The target is a nucleoside deaminase from Nocardia.

Target sequence: MTASVAALVGGAAGTGSATPTCELDEPTRSAPDRLLGYRPTLEEQRFHALRMAQAIRVAAGNPKYPFGAVIVDDTGTILSEGVNKSAFHPGHHGEVVAINSYIDRHGNSGWPNTTLYTTGEPCAMCMGMIAWAKIPRVVWASSVDVIGRSGIGQIAISAIELAARSHGIYQPRYLIGGVCAEVMDPIFLNRPR

Starting minibinder sequence: MKKLYEALKNIDDFEIKELFHSEGYYYIQLSNKKESIIFRIPADYAEENLEELKKDIKEILKR

A model of the two together, with the target as the first chain:
């Protein structure tokens, strides 16, 4: 679900108001030293599901290798898309294509305000490019276990391990998986072979 | 790392999918049928505050 824990802020956020509000000091925005696991609230789950649906739509452009990605801003506006084009370039996975498209459209800036949604847990190559771009939020649907069961081979370094070993240059706000996996898993498992 | 594993295994319906140390942090992936949650925990904090860490993770998993 989440790569970072929401900070353990000693917020008495619910004590001063009778009206439920988004009054939190977000600990991940200001917390300097804590590892935080992020677990979406129900509202955040809906936001993520809507954005993941767009990545799944993009993945339909390559039914054989249904890796689709979208890069969005903090309001959920799609800034770029990418579908797997590895038939034309071995490095053109959905995430790489989305990052290249982002740069073509927006330049190499604005990354701190982005979230990358992808239909499959990023491979080591894609996670490396994500780390170099410093994309702070990464959300995937199907795990490498499901992708492997669908017959697609992978470099045996997980996205989490790659990110961890990149800590000197890359401190993501969160990495979470499983979003819309119940929809995406069958798409991988039943893909044309 | 053995004490951390024992403290965090079998919380609700989550299983430990990954647990490793890198560059002063423990990384742990807790997964169930619907979600996968990744924690990055300063190793010295985890080793010195294991009960507090377990409590905090349980609170996050209840949300």
């Amino acid at each position: 679900m989440t790569a970072s824990v929401a900070a353990l802020v000693g917020g008495a956020a619910g004590t001063g108001s009778a009206t439920p509000t988004c009054e939190l000091d977000e600990p991940t925005r200001s917390a300097p030293d804590r590892l935080l696991g992020y677990r979406p609230t129900l509202e955040e789950q809906r936001f993520h599901a809507l954005r993941m649906a767009q990545a799944i739509r993009v993945a339909a452009g390559n039914p054989k290798y249904p890796f689709g990605a979208v890069i969005v801003d903090d309001t959920g506006t799609i800034l770029s898309e990418g579908v797997n084009k590895s038939a034309f370039h071995p490095g053109h996975h959905g995430e790489v294509v989305a990052i290249n498209s982002y740069i073509d459209r927006h330049g190499n800036s604005g990354w701190p305000n982005t979230t990358l949604y992808t239909t499959g847990e990023p491979c080591a190559m894609c996670m490396g490019m994500i780390a170099w771009a410093k994309i702070p939020r990464v959300v995937w649907a199907s795990s490498v276990d499901v992708i492997g069961r669908s017959g697609i081979g992978q470099i045996a370094i997980s996205a989490i391990e790659l990110a961890a070993r990149s800590h000197g240059i890359y401190q993501p706000r969160y990495l979470i998986g499983g979003v819309c996996a119940e929809v995406m898993d069958p798409i991988f498992l039943n893909r044309p072979r | 790392m053995k004490k951390l594993y024992e403290a965090l295994k079998n919380i609700d319906d989550f299983e430990i999918k990954e647990l490793f140390h890198s560059e002063g942090y423990y990384y742990i992936q807790l997964s169930n049928k619907k979600e996968s949650i990744i924690f990055r925990i300063p190793a010295d904090y985890a080793e010195e505050n294991l009960e507090e860490l377990k409590k905090d993770i349980k609170e996050i998993l209840k949300r």

Every structure here is a prediction, and every binding outcome is inferred from those structures rather than measured.

## Trial 1

Phe14Trp in a binder loop and Ile38Val in strand 3 make predicted binding far stronger, and this variant becomes the reference. The starting design could not be placed reliably on the target. Now Trp14 rests against target Arg39, while Val38 touches target Ile160 and Leu175 and pairs its backbone with Leu175. The broader ring and the compact strand residue may both help, but their effects cannot be separated.

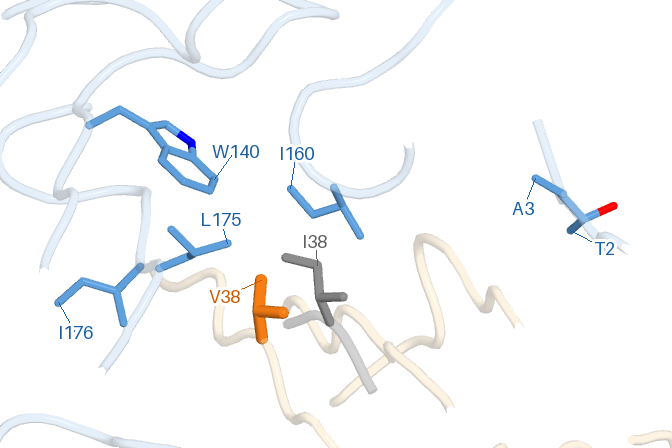
Ile38Val, with the old side chain gray, the new one orange, and target residues including Ile160 and Leu175 blue. Only one of the repeated predictions is pictured each time, with dashes for its possible hydrogen bonds; the text counts only contacts that most of the models share.

## Trial 2

With Ile37Met and Val38Leu in strand 3, the binder is predicted to bind much more weakly. Ile37 lay against target Tyr38 and Arg39, and Val38 against Ile160 and Leu175, but the variant has no dependable binding mode. Both substitutions remove beta-branching, which generally favors strands, so backbone pairing may suffer.

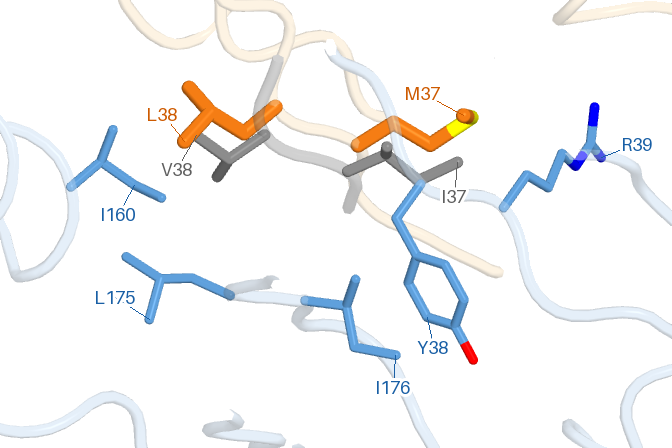
Ile37Met and Val38Leu near target Tyr38, Arg39, Ile160 and Leu175.

## Trial 3

Ser22Tyr in strand 1, Tyr27Arg in strand 2 and Arg63Tyr at the C-terminus have a strongly negative predicted effect, leaving the binder's placement uncertain. In the reference, Ser22 and Tyr27 both touch target Ala164, Tyr27 hydrogen-bonds to target His167, and Arg63 only grazes the target. Crowding or added charge beside Ala164 could be responsible.

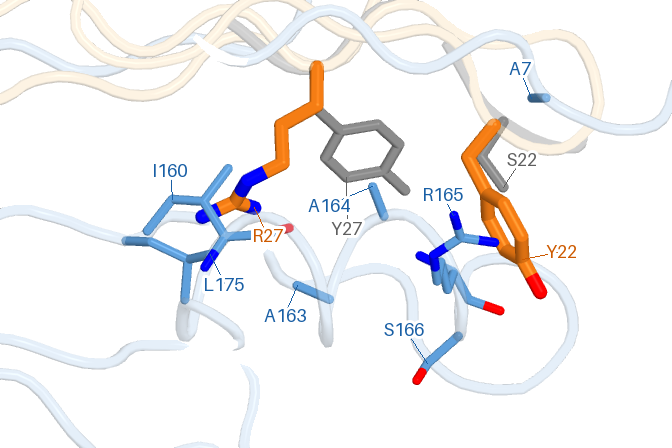
Ser22Tyr and Tyr27Arg, overlaid on the reference pose, near target Ala163, Ala164 and Arg165.

## Trial 4

Combining Glu18Asp in strand 1 with the loop substitutions Trp14Phe and Glu23Arg gives far weaker predicted binding and no convincing complex. Glu18 had hydrogen-bonded to target Ser158, Trp14 had covered Arg39, and Glu23 had met His167 and the Gly168 backbone. A shorter reach, a smaller ring or a reversed charge might each disrupt these contacts.

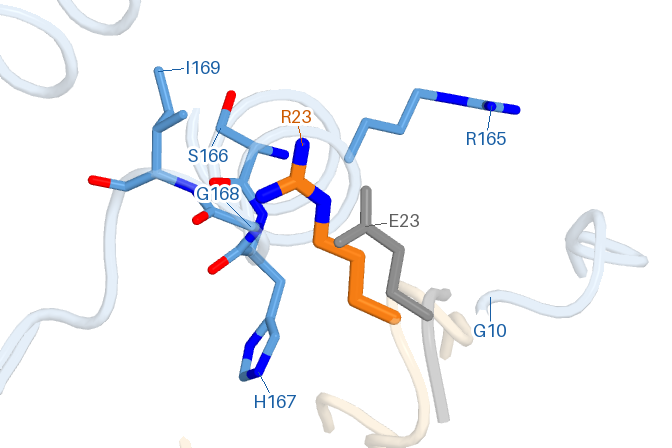
Glu23Arg, overlaid on the reference pose, beside target His167 and Gly168.

## Trial 5

Glu35Gln and Arg40Glu, both in strand 3, sharply weaken predicted binding, and no reliable pose emerges. Neutral glutamine cannot keep Glu35's salt bridge with target Arg39. Binder Arg40 lay along target Leu36 and Gln171 and hydrogen-bonded to the Pro172 backbone, whose carbonyl needs a donor that glutamate lacks. Either loss could contribute.

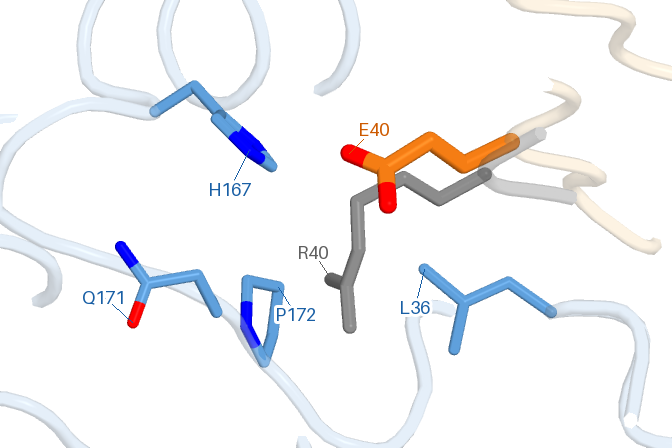
Arg40Glu among target Leu36, His167, Gln171 and Pro172.

## Trial 6

A variant carrying Glu23Gln in a loop and Glu35Met in strand 3 is predicted to bind more tightly and becomes the reference. Gln23 keeps the contacts with target His167 and Gly168 and adds a hydrogen bond to the Arg165 backbone, plausibly because its amide can donate as well as accept. Met35 trades the salt bridge for packing against target Pro40 and Gln45, so that charge pair is dispensable here.

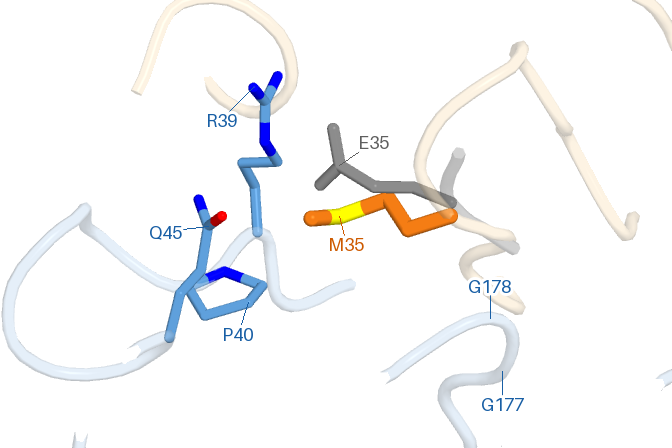
Glu35Met beside target Arg39, Pro40 and Gln45.

## Trial 7

Ser36Leu and Val38Tyr enlarge side chains on strand 3, and predicted binding is much weaker. Leu36 keeps backbone pairing with target Gly177 but loses serine's additional hydrogen bond there. Tyr38 reaches target Pro172 and Tyr174, yet no longer pairs with the Leu175 backbone. Together with trial 2, this suggests limited room at position 38, although neither trial isolates it.

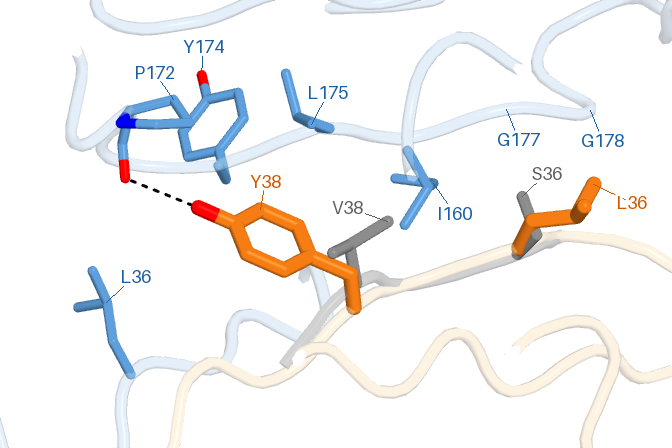
Ser36Leu and Val38Tyr near target Pro172, Tyr174, Leu175 and Gly177.

## Trial 8

Gln29Met in strand 2 and Arg40Lys in strand 3 leave predicted binding about the same, so neither is kept. Met29 still touches target Ile160 and adds Trp140. Lys40 gives up arginine's side-chain packing but hydrogen-bonds to the backbones of target Leu36 and Pro172. A positively charged donor may be what position 40 needs, though opposing effects could also cancel.

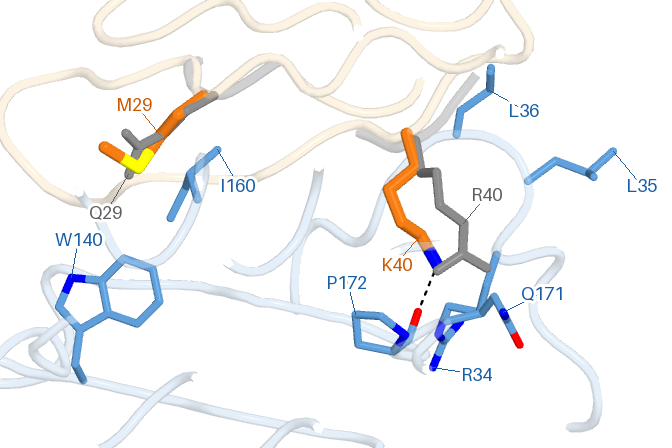
Gln29Met and Arg40Lys with target Leu36, Trp140, Ile160 and Pro172.

## Trial 9

For Gln23Ser, Met35Asp and Arg63Tyr together, the predicted effect is strongly negative, and the binder cannot be docked with confidence. Serine may be too short to reproduce the loop's hydrogen bonds to target Arg165 and Gly168. Aspartate puts a short, charged group where methionine met target Pro40, and the terminal tyrosine replaces an arginine that touched target Arg39.

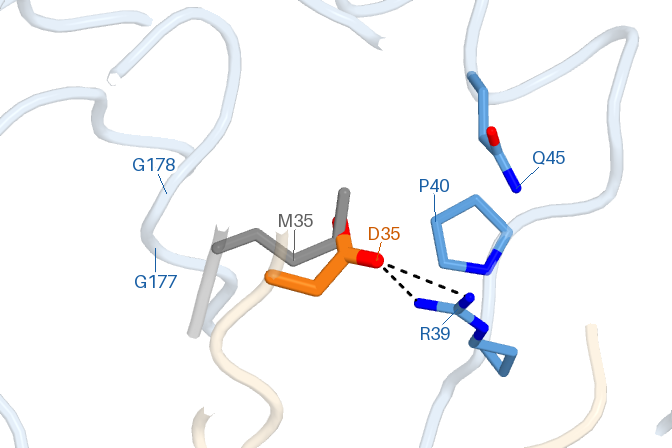
Met35Asp near target Arg39, Pro40 and Gln45.

## Trial 10

Tyr27Glu in strand 2 and Ile37Val in strand 3 yield a design predicted to bind far more weakly. Tyr27 spanned target Ala163, Ala164 and His167, whereas glutamate retains only Ala164 and loses the histidine hydrogen bond. Val37 merely brushes target Tyr38 and Arg39, where isoleucine packed. Reduced surface coverage is a likely explanation.

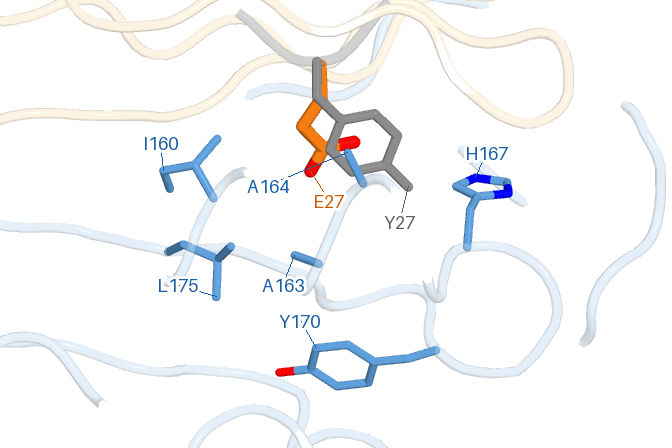
Tyr27Glu facing target Ala163, Ala164 and His167.

## Trial 11

Phe20Val in strand 1, Lys34Tyr in a loop and Ile41Val in strand 3 strengthen predicted binding, and all enter the reference. Val20 touches target Glu161 and Ala164, where phenylalanine touched Ile160 and Glu161. Tyr34 remains peripheral, and Val41 keeps its contact with target Leu35.

Elsewhere, binder Ser22 gains target Arg165 and binder Phe39 gains Leu35, so the smaller residues may let the sheet settle differently. The improvement comes even though Ile37 leaves target Tyr38 and Val38 loses its backbone bond to Leu175, so neither interaction appears essential.

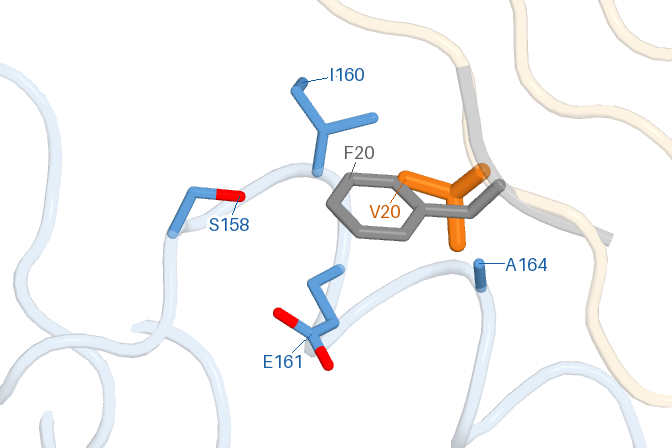
Phe20Val beside target Ile160, Glu161 and Ala164.

## Trial 12

After Val20Ile and His21Lys in strand 1, predicted binding is essentially unchanged, and the reference stays. Ile20 adds target Ile160 to valine's contacts without an evident benefit. Neither histidine nor lysine at position 21 engages the target consistently.

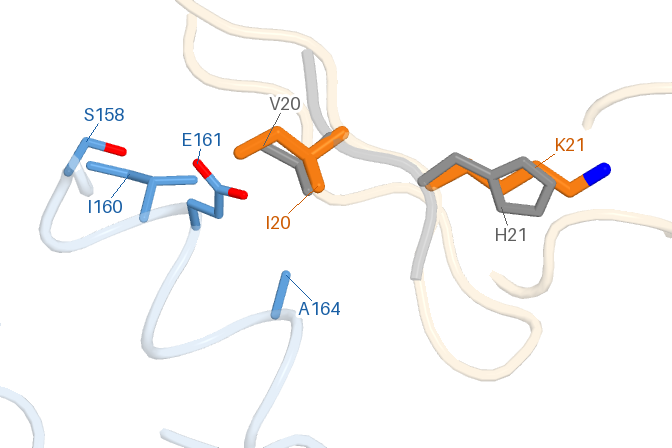
Val20Ile and His21Lys with target Ile160, Glu161 and Ala164.

## Trial 13

Glu18Gly, Tyr25Lys and Phe39Leu, in strands 1, 2 and 3 respectively, have a negative predicted effect. Glycine loses the hydrogen bond to target Ser158 and may loosen its strand, although it removes a negative charge near target Glu161. Lys25 still meets target His167, and Leu39 still meets Leu35 and Gly37. However, binder Gln23 and Arg40 lose packing against His167 and Leu36, hinting at a wider disturbance.

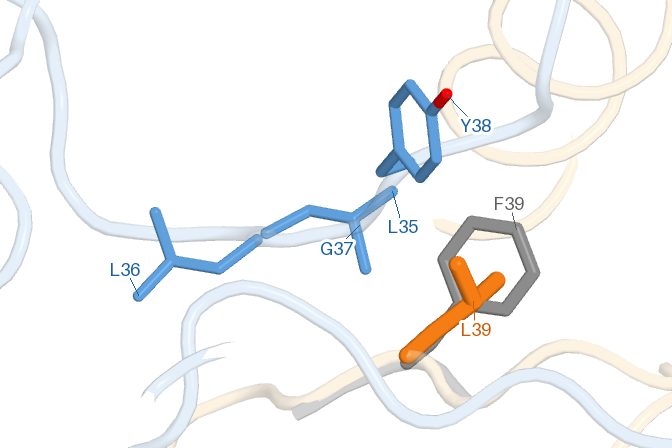
Phe39Leu next to target Leu35 and Gly37.

## Trial 14

With Trp14Tyr in a loop and Leu61Phe in helix 3, predicted binding is weaker. Tyr14 only skims target Arg39, and binder Val41 loses contact with target Leu35. Phe61 keeps the backbone hydrogen bond to Arg39 and adds packing there, without a net benefit. As in trial 4, a smaller ring may be a poor replacement for tryptophan.

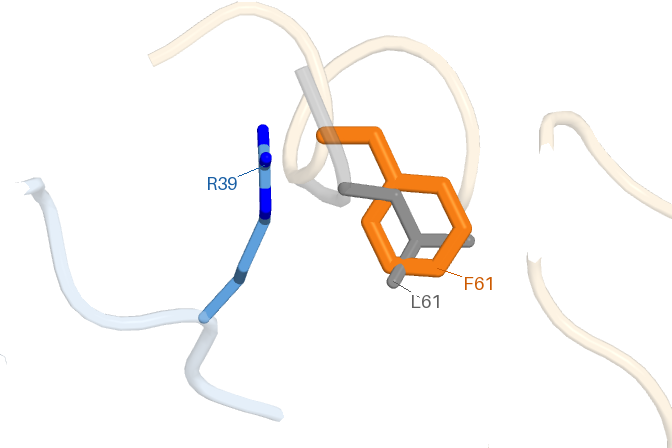
Leu61Phe beside target Arg39.

## Trial 15

Tyr45Ser in helix 2 and Glu59Arg in helix 3 are roughly neutral for predicted binding and are not carried forward. Serine loses tyrosine's packing and hydrogen bond with target Arg34, while position 59 has no lasting target contact in either form. The Arg34 interaction therefore seems to contribute little.

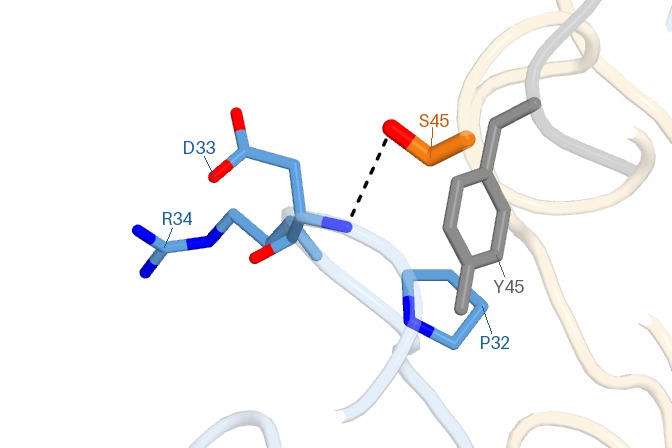
Tyr45Ser near target Pro32, Asp33 and Arg34.

## Trial 16

Val20Arg in strand 1 and Phe39Gln in strand 3 produce a variant predicted to bind more weakly. Arg20 forms a salt bridge with target Glu161 but leaves Ala164, and Gln39 hydrogen-bonds to the target Gly37 backbone but leaves Leu35. The new polar interactions may not repay the lost hydrophobic packing and the cost of shedding water.

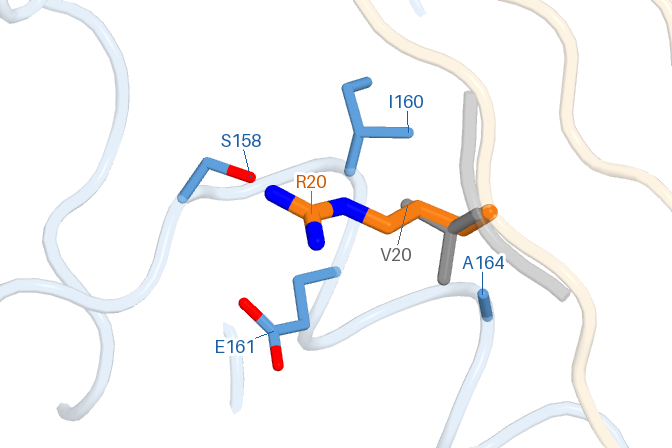
Val20Arg facing target Ile160, Glu161 and Ala164.

## The final design

The best design overall is the reference from trial 11, which is predicted to bind far more tightly than the start and has a confidently modelled interface. It carries Phe14Trp, Phe20Val, Glu23Gln, Lys34Tyr, Glu35Met, Ile38Val and Ile41Val.

Final sequence: MKKLYEALKNIDDWEIKELVHSQGYYYIQLSNKYMSIVFRVPADYAEENLEELKKDIKEILKR

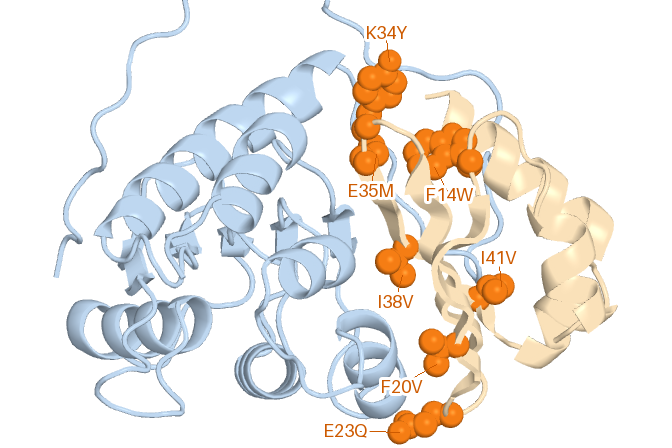
The final complex, with the target pale blue, the binder pale orange, and side chains that differ from the start as orange spheres.

Since substitutions always came in groups, individual preferences remain inferences. The predictions favor a largely hydrophobic strand 3, anchored by backbone pairing from Ser36 to target Gly177 and from Arg40 to target Leu36. Along it, they favor methionine at 35, isoleucine at 37, compact valine at 38, phenylalanine at 39, and arginine or lysine at 40. Target Leu35 is covered by binder Phe39, Val41 and aliphatic residues of helix 3, while target Arg39 appears to suit a broad tryptophan ring at binder position 14.

Against target Ile160 through Gly168, the favored binder residues are valine or isoleucine at 20, small serine at 22, hydrogen-bonding glutamine at 23 and tyrosines at 25 and 27, with Glu18 reaching nearby target Ser158. The predictions argue against enlarging positions 36 and 38, shrinking 14 or 37, placing an acid at 40, charging 27, or trading the nonpolar contacts at 20 and 39 for polar ones.